Student: The target is a carrier domain-containing protein from Actinomycetes, with this sequence: MHAEDARAELRQQIFSLLTEVAGGVLENQTIEADTEFPETGMSSIEYLALIEKIETKLDVFIDLEENEDLTTVDKFCDYLLEQVPSA

The starting antibody Fv is: VH: EVQLVQSGAEVKKPGSSVKVSCKASGGSLTNGEISWVRQAPGQGLEWMGAIGLESGTANYAQKFQGRVTITADESTSTAYMELSSLRSEDTAVYYCARPLFGKFALQYWGQGTLVTVSS VL: NFMLTQPHSVSESPGKTVTISCTRSSGSFGRQGVQWYQQRPGSAPTTVIYENNKRPSGVPDRFSGSIDSSSNSASLTISGLKTEDEADYYCQSADFSANALVFGGGTKLTVL

Predicted structure:
Amino acid sequence: MHAEDARAELRQQIFSLLTEVAGGVLENQTIEADTEFPETGMSSIEYLALIEKIETKLDVFIDLEENEDLTTVDKFCDYLLEQVPSA
Amino acid sequence: EVQLVQSGAEVKKPGSSVKVSCKASGGSLTNGEISWVRQAPGQGLEWMGAIGLESGTANYAQKFQGRVTITADESTSTAYMELSSLRSEDTAVYYCARPLFGKFALQYWGQGTLVTVSS
Amino acid sequence: NFMLTQPHSVSESPGKTVTISCTRSSGSFGRQGVQWYQQRPGSAPTTVIYENNKRPSGVPDRFSGSIDSSSNSASLTISGLKTEDEADYYCQSADFSANALVFGGGTKLTVL
């Protein structure tokens, strides 16, 4: 799988999980990969639910003390591509 | 340093409303949320709801849905909690508290506002 | 929706160790699931444990937290108990389905 394909697939997975935890927030707005989650009205509860779903689905550990700035889909993609080999 | 300063104590009659303010200052206020937690005399902590200061989006505990309105003024970094149709059992200390975005811990607490509901 | 159940009171002598439990009625705590607050009379609560077992800056290391998955409970442990630890203690978690924070009923710690 090429790096561009892996990133696109990862982006789609994160958007899917985002919809699961914050569907109400997304109901009346378009979320881009660079949209800051706090600007959408996403609560801390919804954000932490997203973290737990990502960790479960991708079988990874996200150290929030070292990664306090994971506030967009793109930032998640950047971080996770460093942690989860695509092959 | 984050500080939360609340409005002063209130004495209210049953059936009226009260509006408590909570001004946030210091630290980074980006991604700020304000939670409201009350504590009746001799009782435990009870979460009422929260609001994002930037978005103005509030969410409420089911128990208070329909009686509580939480609002924010981003330009002054102030949140407000209004509780309507007051009863004697609403006598409590009302706290505002702030988690940083992405944390569950209510790390910063206001000094509390005593609201007394008596006839 | 779930409830957090704490004992109403616990007591222990200075220098000893006390453990305060917090039992969750359904679902699991998860990695970031329990916070513990100390409240002295007349004061706002302060955080002593967050994210199950982490201490904020300034909280002594004699305060610790743990999770027991088999009983679906969290514990706050205070070793080397001091009279200044006499306070009310609350656990707190999040209910993701309700988009809400949930507090336990509180535990009064008496240091005899």

Tutor: All structures and outcomes here come from comparing computed predictions, not from measurement.

Student: Numbering each chain sequentially, with H: and L: marking the binder's heavy and light chains and target residues unprefixed, what does L:p.Arg31Met do?

Tutor: It ranks lower than the start, which remains our template, the best design so far. In CDR-L1, L:Arg31 forms a salt bridge with Glu55, rests against Phe61 and hydrogen-bonds to the Ile62 backbone. Methionine can make neither polar interaction, which may be why the variant cannot be placed reliably.

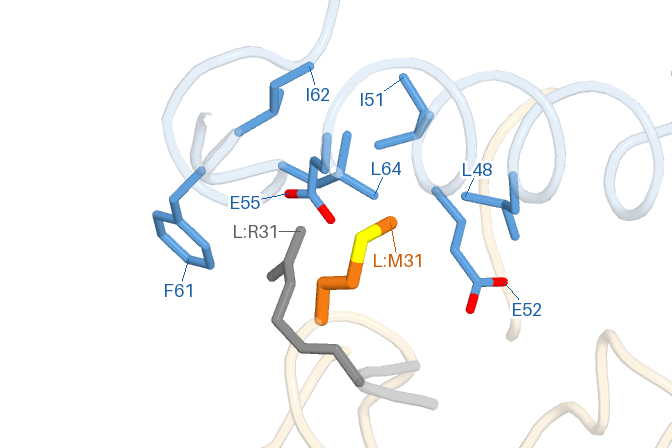
L:p.Arg31Met near Glu55, Phe61 and Ile62, with the old side chain gray, the new one orange and target residues blue. In every panel, a dashed line is a polar contact in that particular model; some don't hold up in repeat predictions, and the text doesn't count them.

Student: What about L:p.Arg31Leu together with L:p.Lys54His?

Tutor: The pair ranks worse, and its pose is uncertain. It removes both the arginine facing Glu55 and the CDR-L2 lysine that bridges to Glu65. Lost charge pairing is a likely cause, though neither substitution can be blamed alone.

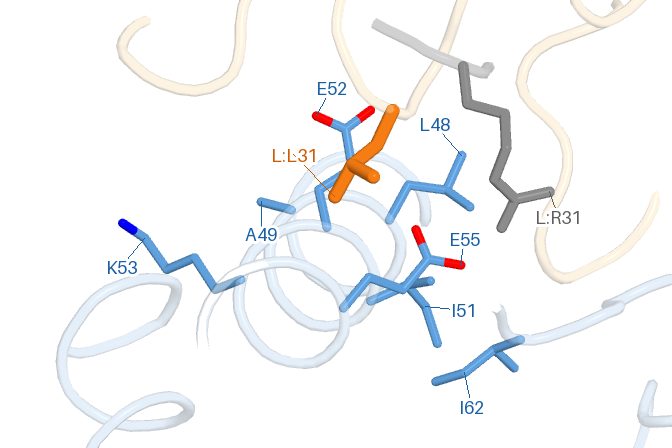
L:p.Arg31Leu near Glu52, Glu55 and Ile62, with the variant laid onto the template's pose.

Student: And L:p.Tyr50His, in the framework?

Tutor: It ranks about level. Tyrosine hydrogen-bonds to Glu65, while histidine keeps no lasting contact, so that bond seems dispensable. The template stays.

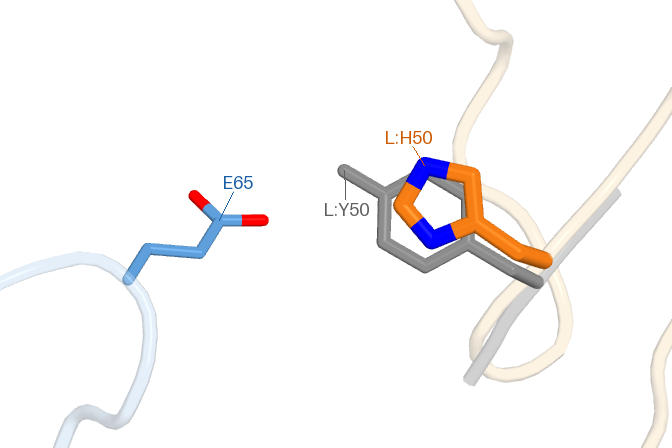
L:p.Tyr50His beside Glu65.

Student: How does H:p.Lys103Gln fare in CDR-H3?

Tutor: It ranks far higher and becomes the template. Lysine only grazes Ser44, Leu48 and Glu65, and the neutral glutamine grazes the last two. Elsewhere, H:Thr57 meets Gly41, and H:Glu54 nears the similarly charged Glu39. These contacts do not explain so large a gain.

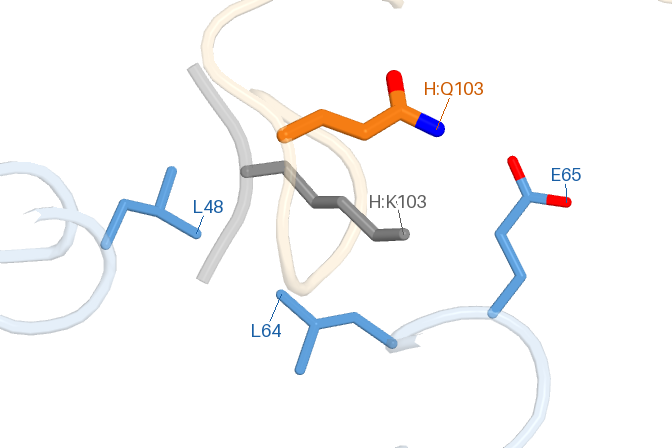
H:p.Lys103Gln with Leu48, Leu64 and Glu65.

Student: What happens with L:p.Tyr50Asn?

Tutor: The ranking hardly moves, so the template is kept. The shorter asparagine loses the bond to Glu65, and L:Phe96 leaves Leu48. Again, the tyrosine's bond appears to matter little.

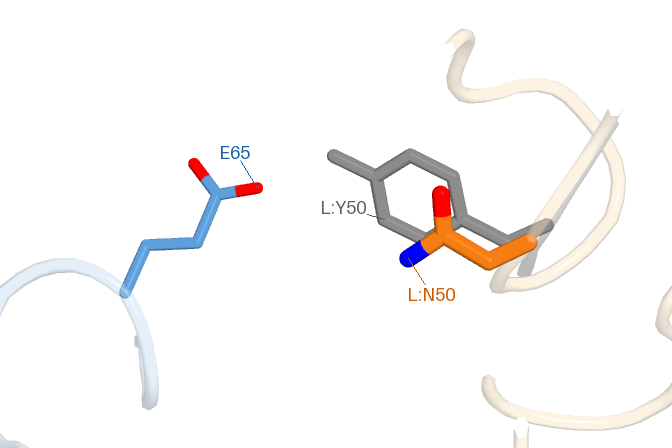
L:p.Tyr50Asn beside Glu65.

Student: And L:p.Arg31Tyr?

Tutor: This step ranks far lower, with no dependable pose. Tyrosine offers bulk and a hydroxyl, but cannot replace the salt bridge to Glu55. Taken with methionine and leucine, it suggests that this site favors arginine's charge and reach.

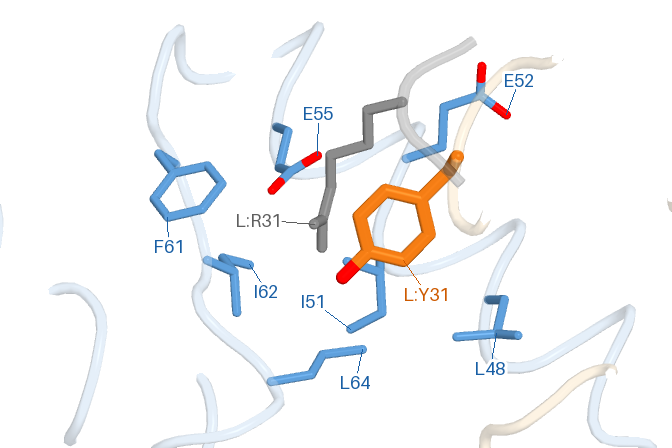
L:p.Arg31Tyr near Glu55, Phe61 and Ile62.

Student: What does H:p.Ser55Asn do in CDR-H2?

Tutor: It ranks worse. Serine just brushes Pro38, Glu39 and Gly41, whereas asparagine hydrogen-bonds to the backbone of Thr40 and Gly41. But the binder shifts, parting H:Thr57 from Gly41 and L:Tyr50 from Glu65. The rearrangement may cost more than the new bonds return.

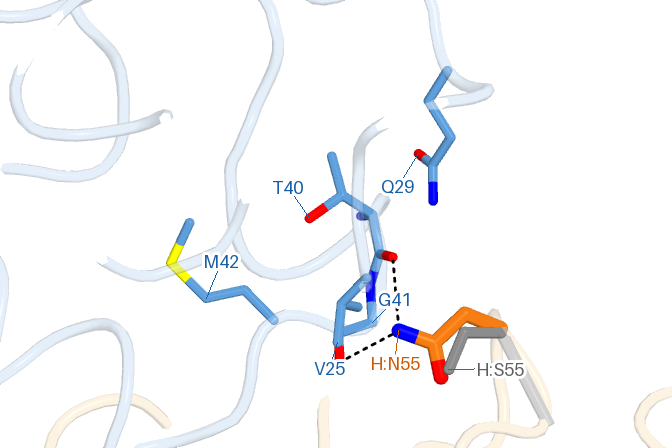
H:p.Ser55Asn near Thr40 and Gly41, with the old binder laid onto the new pose.

Student: How about H:p.Glu33His in CDR-H1?

Tutor: That ranks far worse. Glutamate sits against Ser44 and hydrogen-bonds to both its side chain and its backbone. With histidine the placement is uncertain, plausibly because the ring cannot accept those bonds as a carboxylate does.

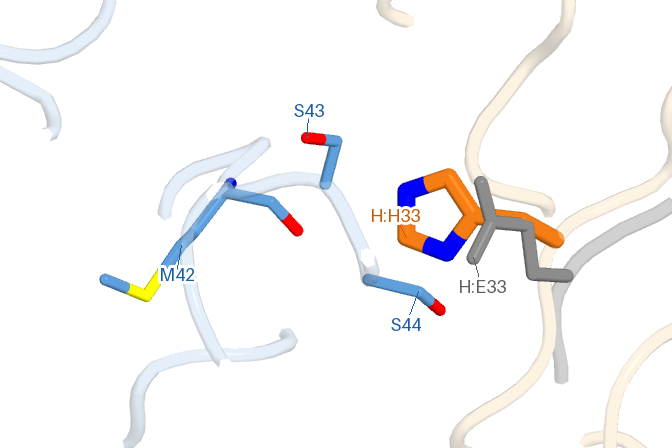
H:p.Glu33His with Met42, Ser43 and Ser44.

Student: And H:p.Gln103Asn?

Tutor: It ranks far below the template. Glutamine only skims Leu48 and Glu65, yet shortening it by a methylene leaves no trustworthy pose. An amide alone is apparently not enough, but the contacts do not show why.

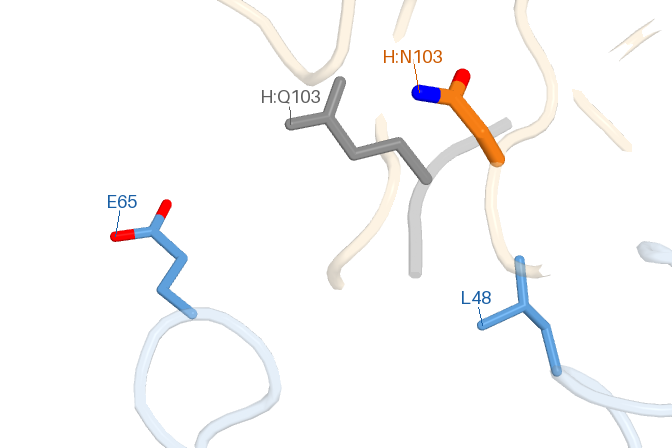
H:p.Gln103Asn near Leu48 and Glu65.

Student: What comes of L:p.Phe96Val in CDR-L3?

Tutor: The variant ranks lower. Phenylalanine spans Ile45, Leu48, Ala49 and Glu52 along a target helix, while valine reaches only Leu48 and Ala49. The pose also moves, and H:Glu33 loses a hydrogen bond to Ser44. Valine is probably too small to cover this largely nonpolar surface.

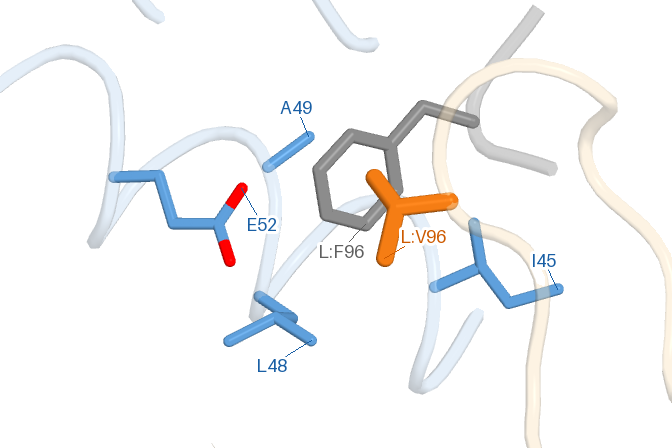
L:p.Phe96Val with Ile45, Leu48, Ala49 and Glu52.

Student: What about H:p.Gln103Trp?

Tutor: It ranks far worse. Where glutamine hardly meets the target, tryptophan lies against Phe37, Pro38, Ser43, Ser44 and Tyr47 and hydrogen-bonds to the Met42 backbone. The binder moves, so the large ring may impose a poorer overall fit despite its added contacts.

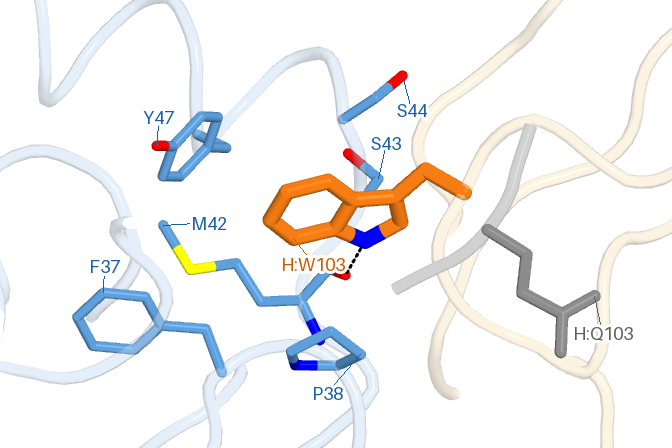
H:p.Gln103Trp near Phe37, Met42 and Tyr47, with the old binder laid onto the new pose.

Student: And H:p.Phe104Leu, also in CDR-H3?

Tutor: This ranks better and is the new template. Both side chains touch Ile45 and Leu48, but leucine may fit that aliphatic patch more comfortably. As the pose adjusts, H:Ser55 reaches Val25, and H:Glu33 trades a hydrogen bond to Ser44 for contact with Ser43.

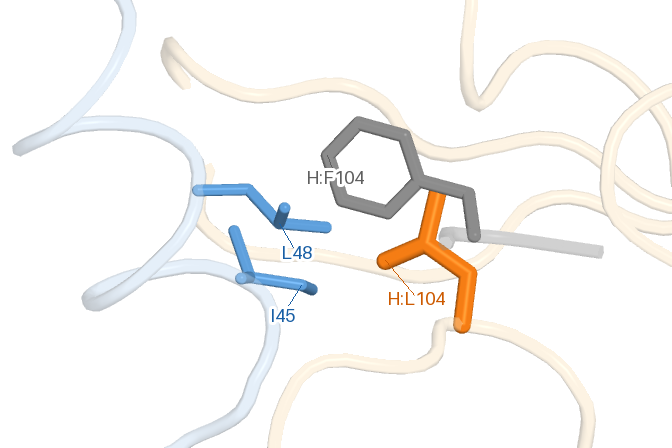
H:p.Phe104Leu against Ile45 and Leu48.

Student: How does H:p.Phe101Arg compare?

Tutor: It ranks about the same and is not carried forward. In CDR-H3, phenylalanine nestles among Phe37, Pro38, Met42 and Tyr47, whereas arginine only brushes Pro38, Glu68 and Thr71. H:Glu33 regains its bond to Ser44, which may help offset the lost packing.

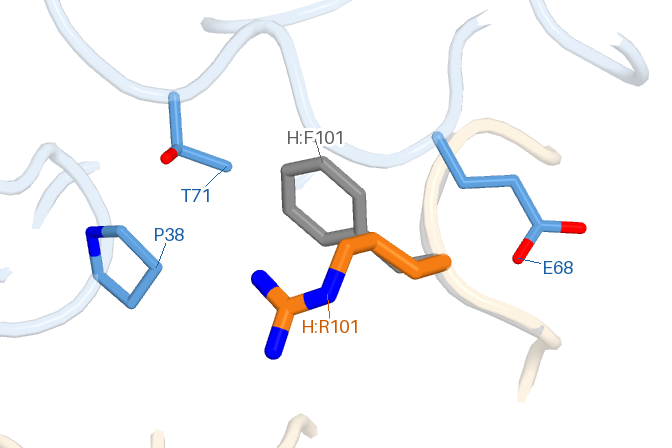
H:p.Phe101Arg near Pro38, Glu68 and Thr71, with the old binder laid onto the new pose.

Student: And H:p.Thr57Leu in CDR-H2?

Tutor: It roughly ties with the template, which stays. Threonine touches Val25, and leucine adds Gly24, but H:Ser55 loses Val25. The changes may simply cancel.

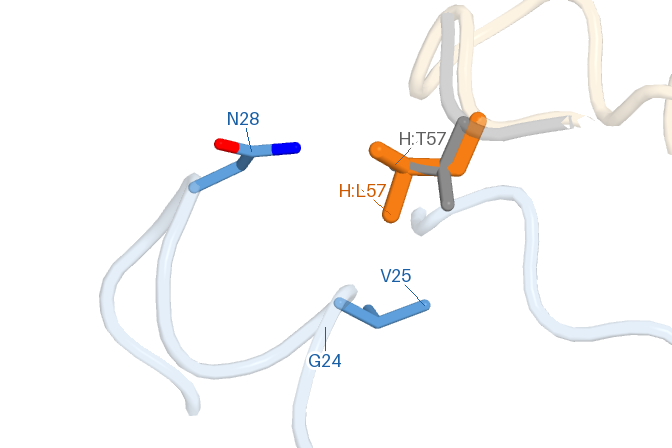
H:p.Thr57Leu with Gly24, Val25 and Asn28.

Student: What if H:p.Glu54Tyr comes with H:p.Leu104Phe?

Tutor: Together they rank far lower. In CDR-H2, glutamate lies along Glu39, Thr40 and Gly41, while tyrosine finds no stable contact. The restored phenylalanine still meets Ile45 and Leu48, but H:Phe101 loses Phe37 and Met42. H:Phe104 already ranks below leucine in the earlier comparison, so the drop cannot be assigned to tyrosine alone.

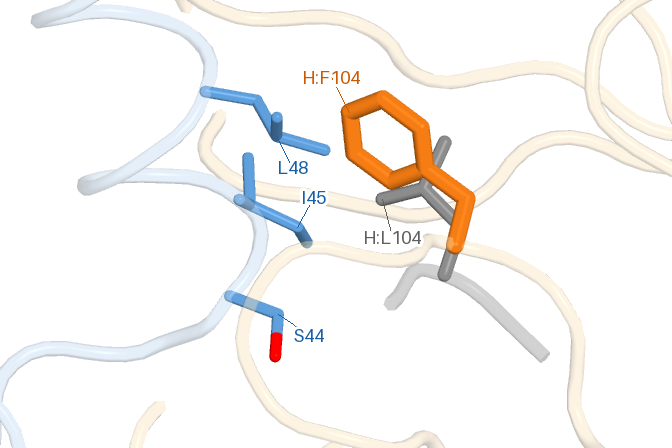
H:p.Leu104Phe with Ser44, Ile45 and Leu48.

Student: And H:p.Ser55Leu with H:p.Leu104Ile?

Tutor: This step ranks far worse. H:Leu55 keeps serine's contact with Val25 and adds Gln29 and Thr40, while H:Ile104 retains Ile45 and Leu48. A greasy group beside polar residues, or isoleucine's branching near the backbone, could be responsible, but the contacts do not settle it.

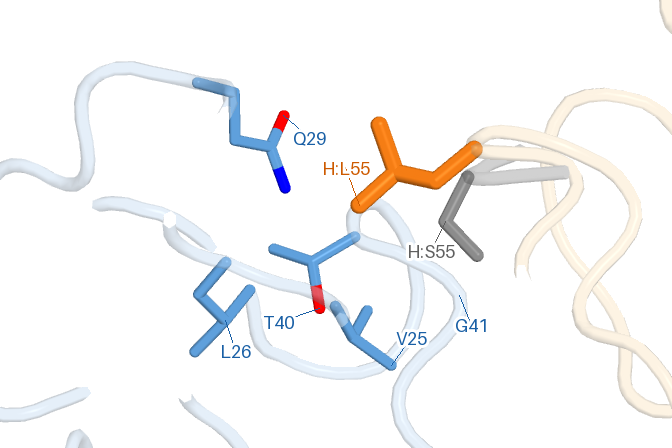
H:p.Ser55Leu near Val25, Gln29 and Thr40.

Student: What about H:p.Gly102Pro with L:p.Gln32Ala?

Tutor: The pair ranks higher and becomes the template. In CDR-H3, glycine's backbone bond to Ser44 gives way to proline resting on Tyr47, while H:Phe101 and H:Leu104 gain contact with Ser44. In CDR-L1, alanine gives up glutamine's contact with Leu48. Proline may stiffen its loop usefully, but neither substitution is assessed alone.

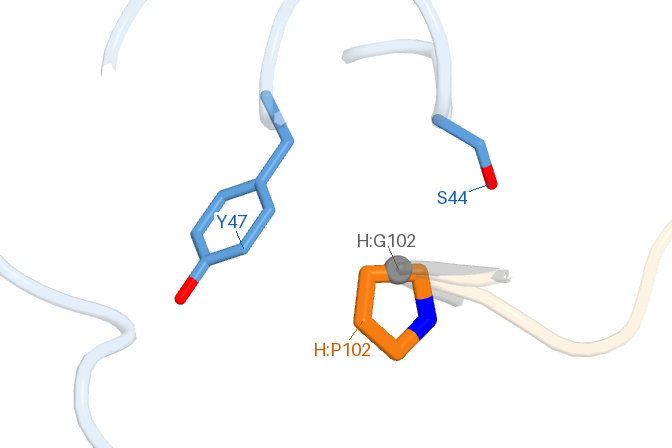
H:p.Gly102Pro with Ser44 and Tyr47.

Student: Which design is best overall?

Tutor: The one carrying H:p.Gly102Pro, H:p.Lys103Gln, H:p.Phe104Leu and L:p.Gln32Ala. It ranks far higher than the start, and its interface is predicted with confidence. Its sequence is: VH: EVQLVQSGAEVKKPGSSVKVSCKASGGSLTNGEISWVRQAPGQGLEWMGAIGLESGTANYAQKFQGRVTITADESTSTAYMELSSLRSEDTAVYYCARPLFPQLALQYWGQGTLVTVSS VL: NFMLTQPHSVSESPGKTVTISCTRSSGSFGRAGVQWYQQRPGSAPTTVIYENNKRPSGVPDRFSGSIDSSSNSASLTISGLKTEDEADYYCQSADFSANALVFGGGTKLTVL

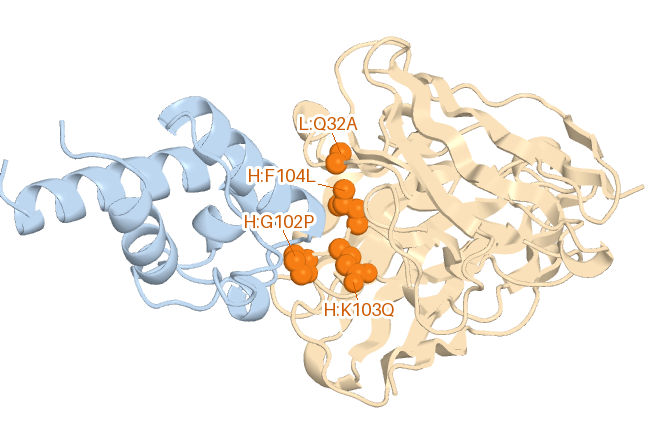
The whole final complex, with the target pale blue, the binder pale orange and side chains that differ from the start as orange spheres.

Student: So what does this target want from a binder?

Tutor: The predictions favor nonpolar cover for the helix bearing Ile45 and Leu48, with a broad ring at L:Phe96 and an aliphatic side chain at H:Leu104. Around that patch they favor matched polar groups: positive L:Arg31 for Glu55 and the Ile62 backbone, and the acceptor H:Glu33 for the Ser44 backbone. L:Lys54 pairs with Glu65, though its own contribution is unknown.

In CDR-H3 they strongly prefer H:Gln103, whose backbone bonds to Ser44 in the final model, over lysine, asparagine or tryptophan. H:Pro102 and L:Ala32 are favored as a pair, while L:Tyr50, H:Thr57 and H:Phe101 tolerate the replacements tried. The predictions argue against replacing L:Arg31 with a neutral residue, putting histidine in place of H:Glu33, shrinking L:Phe96 or enlarging H:Ser55, even where the larger side chain adds contacts.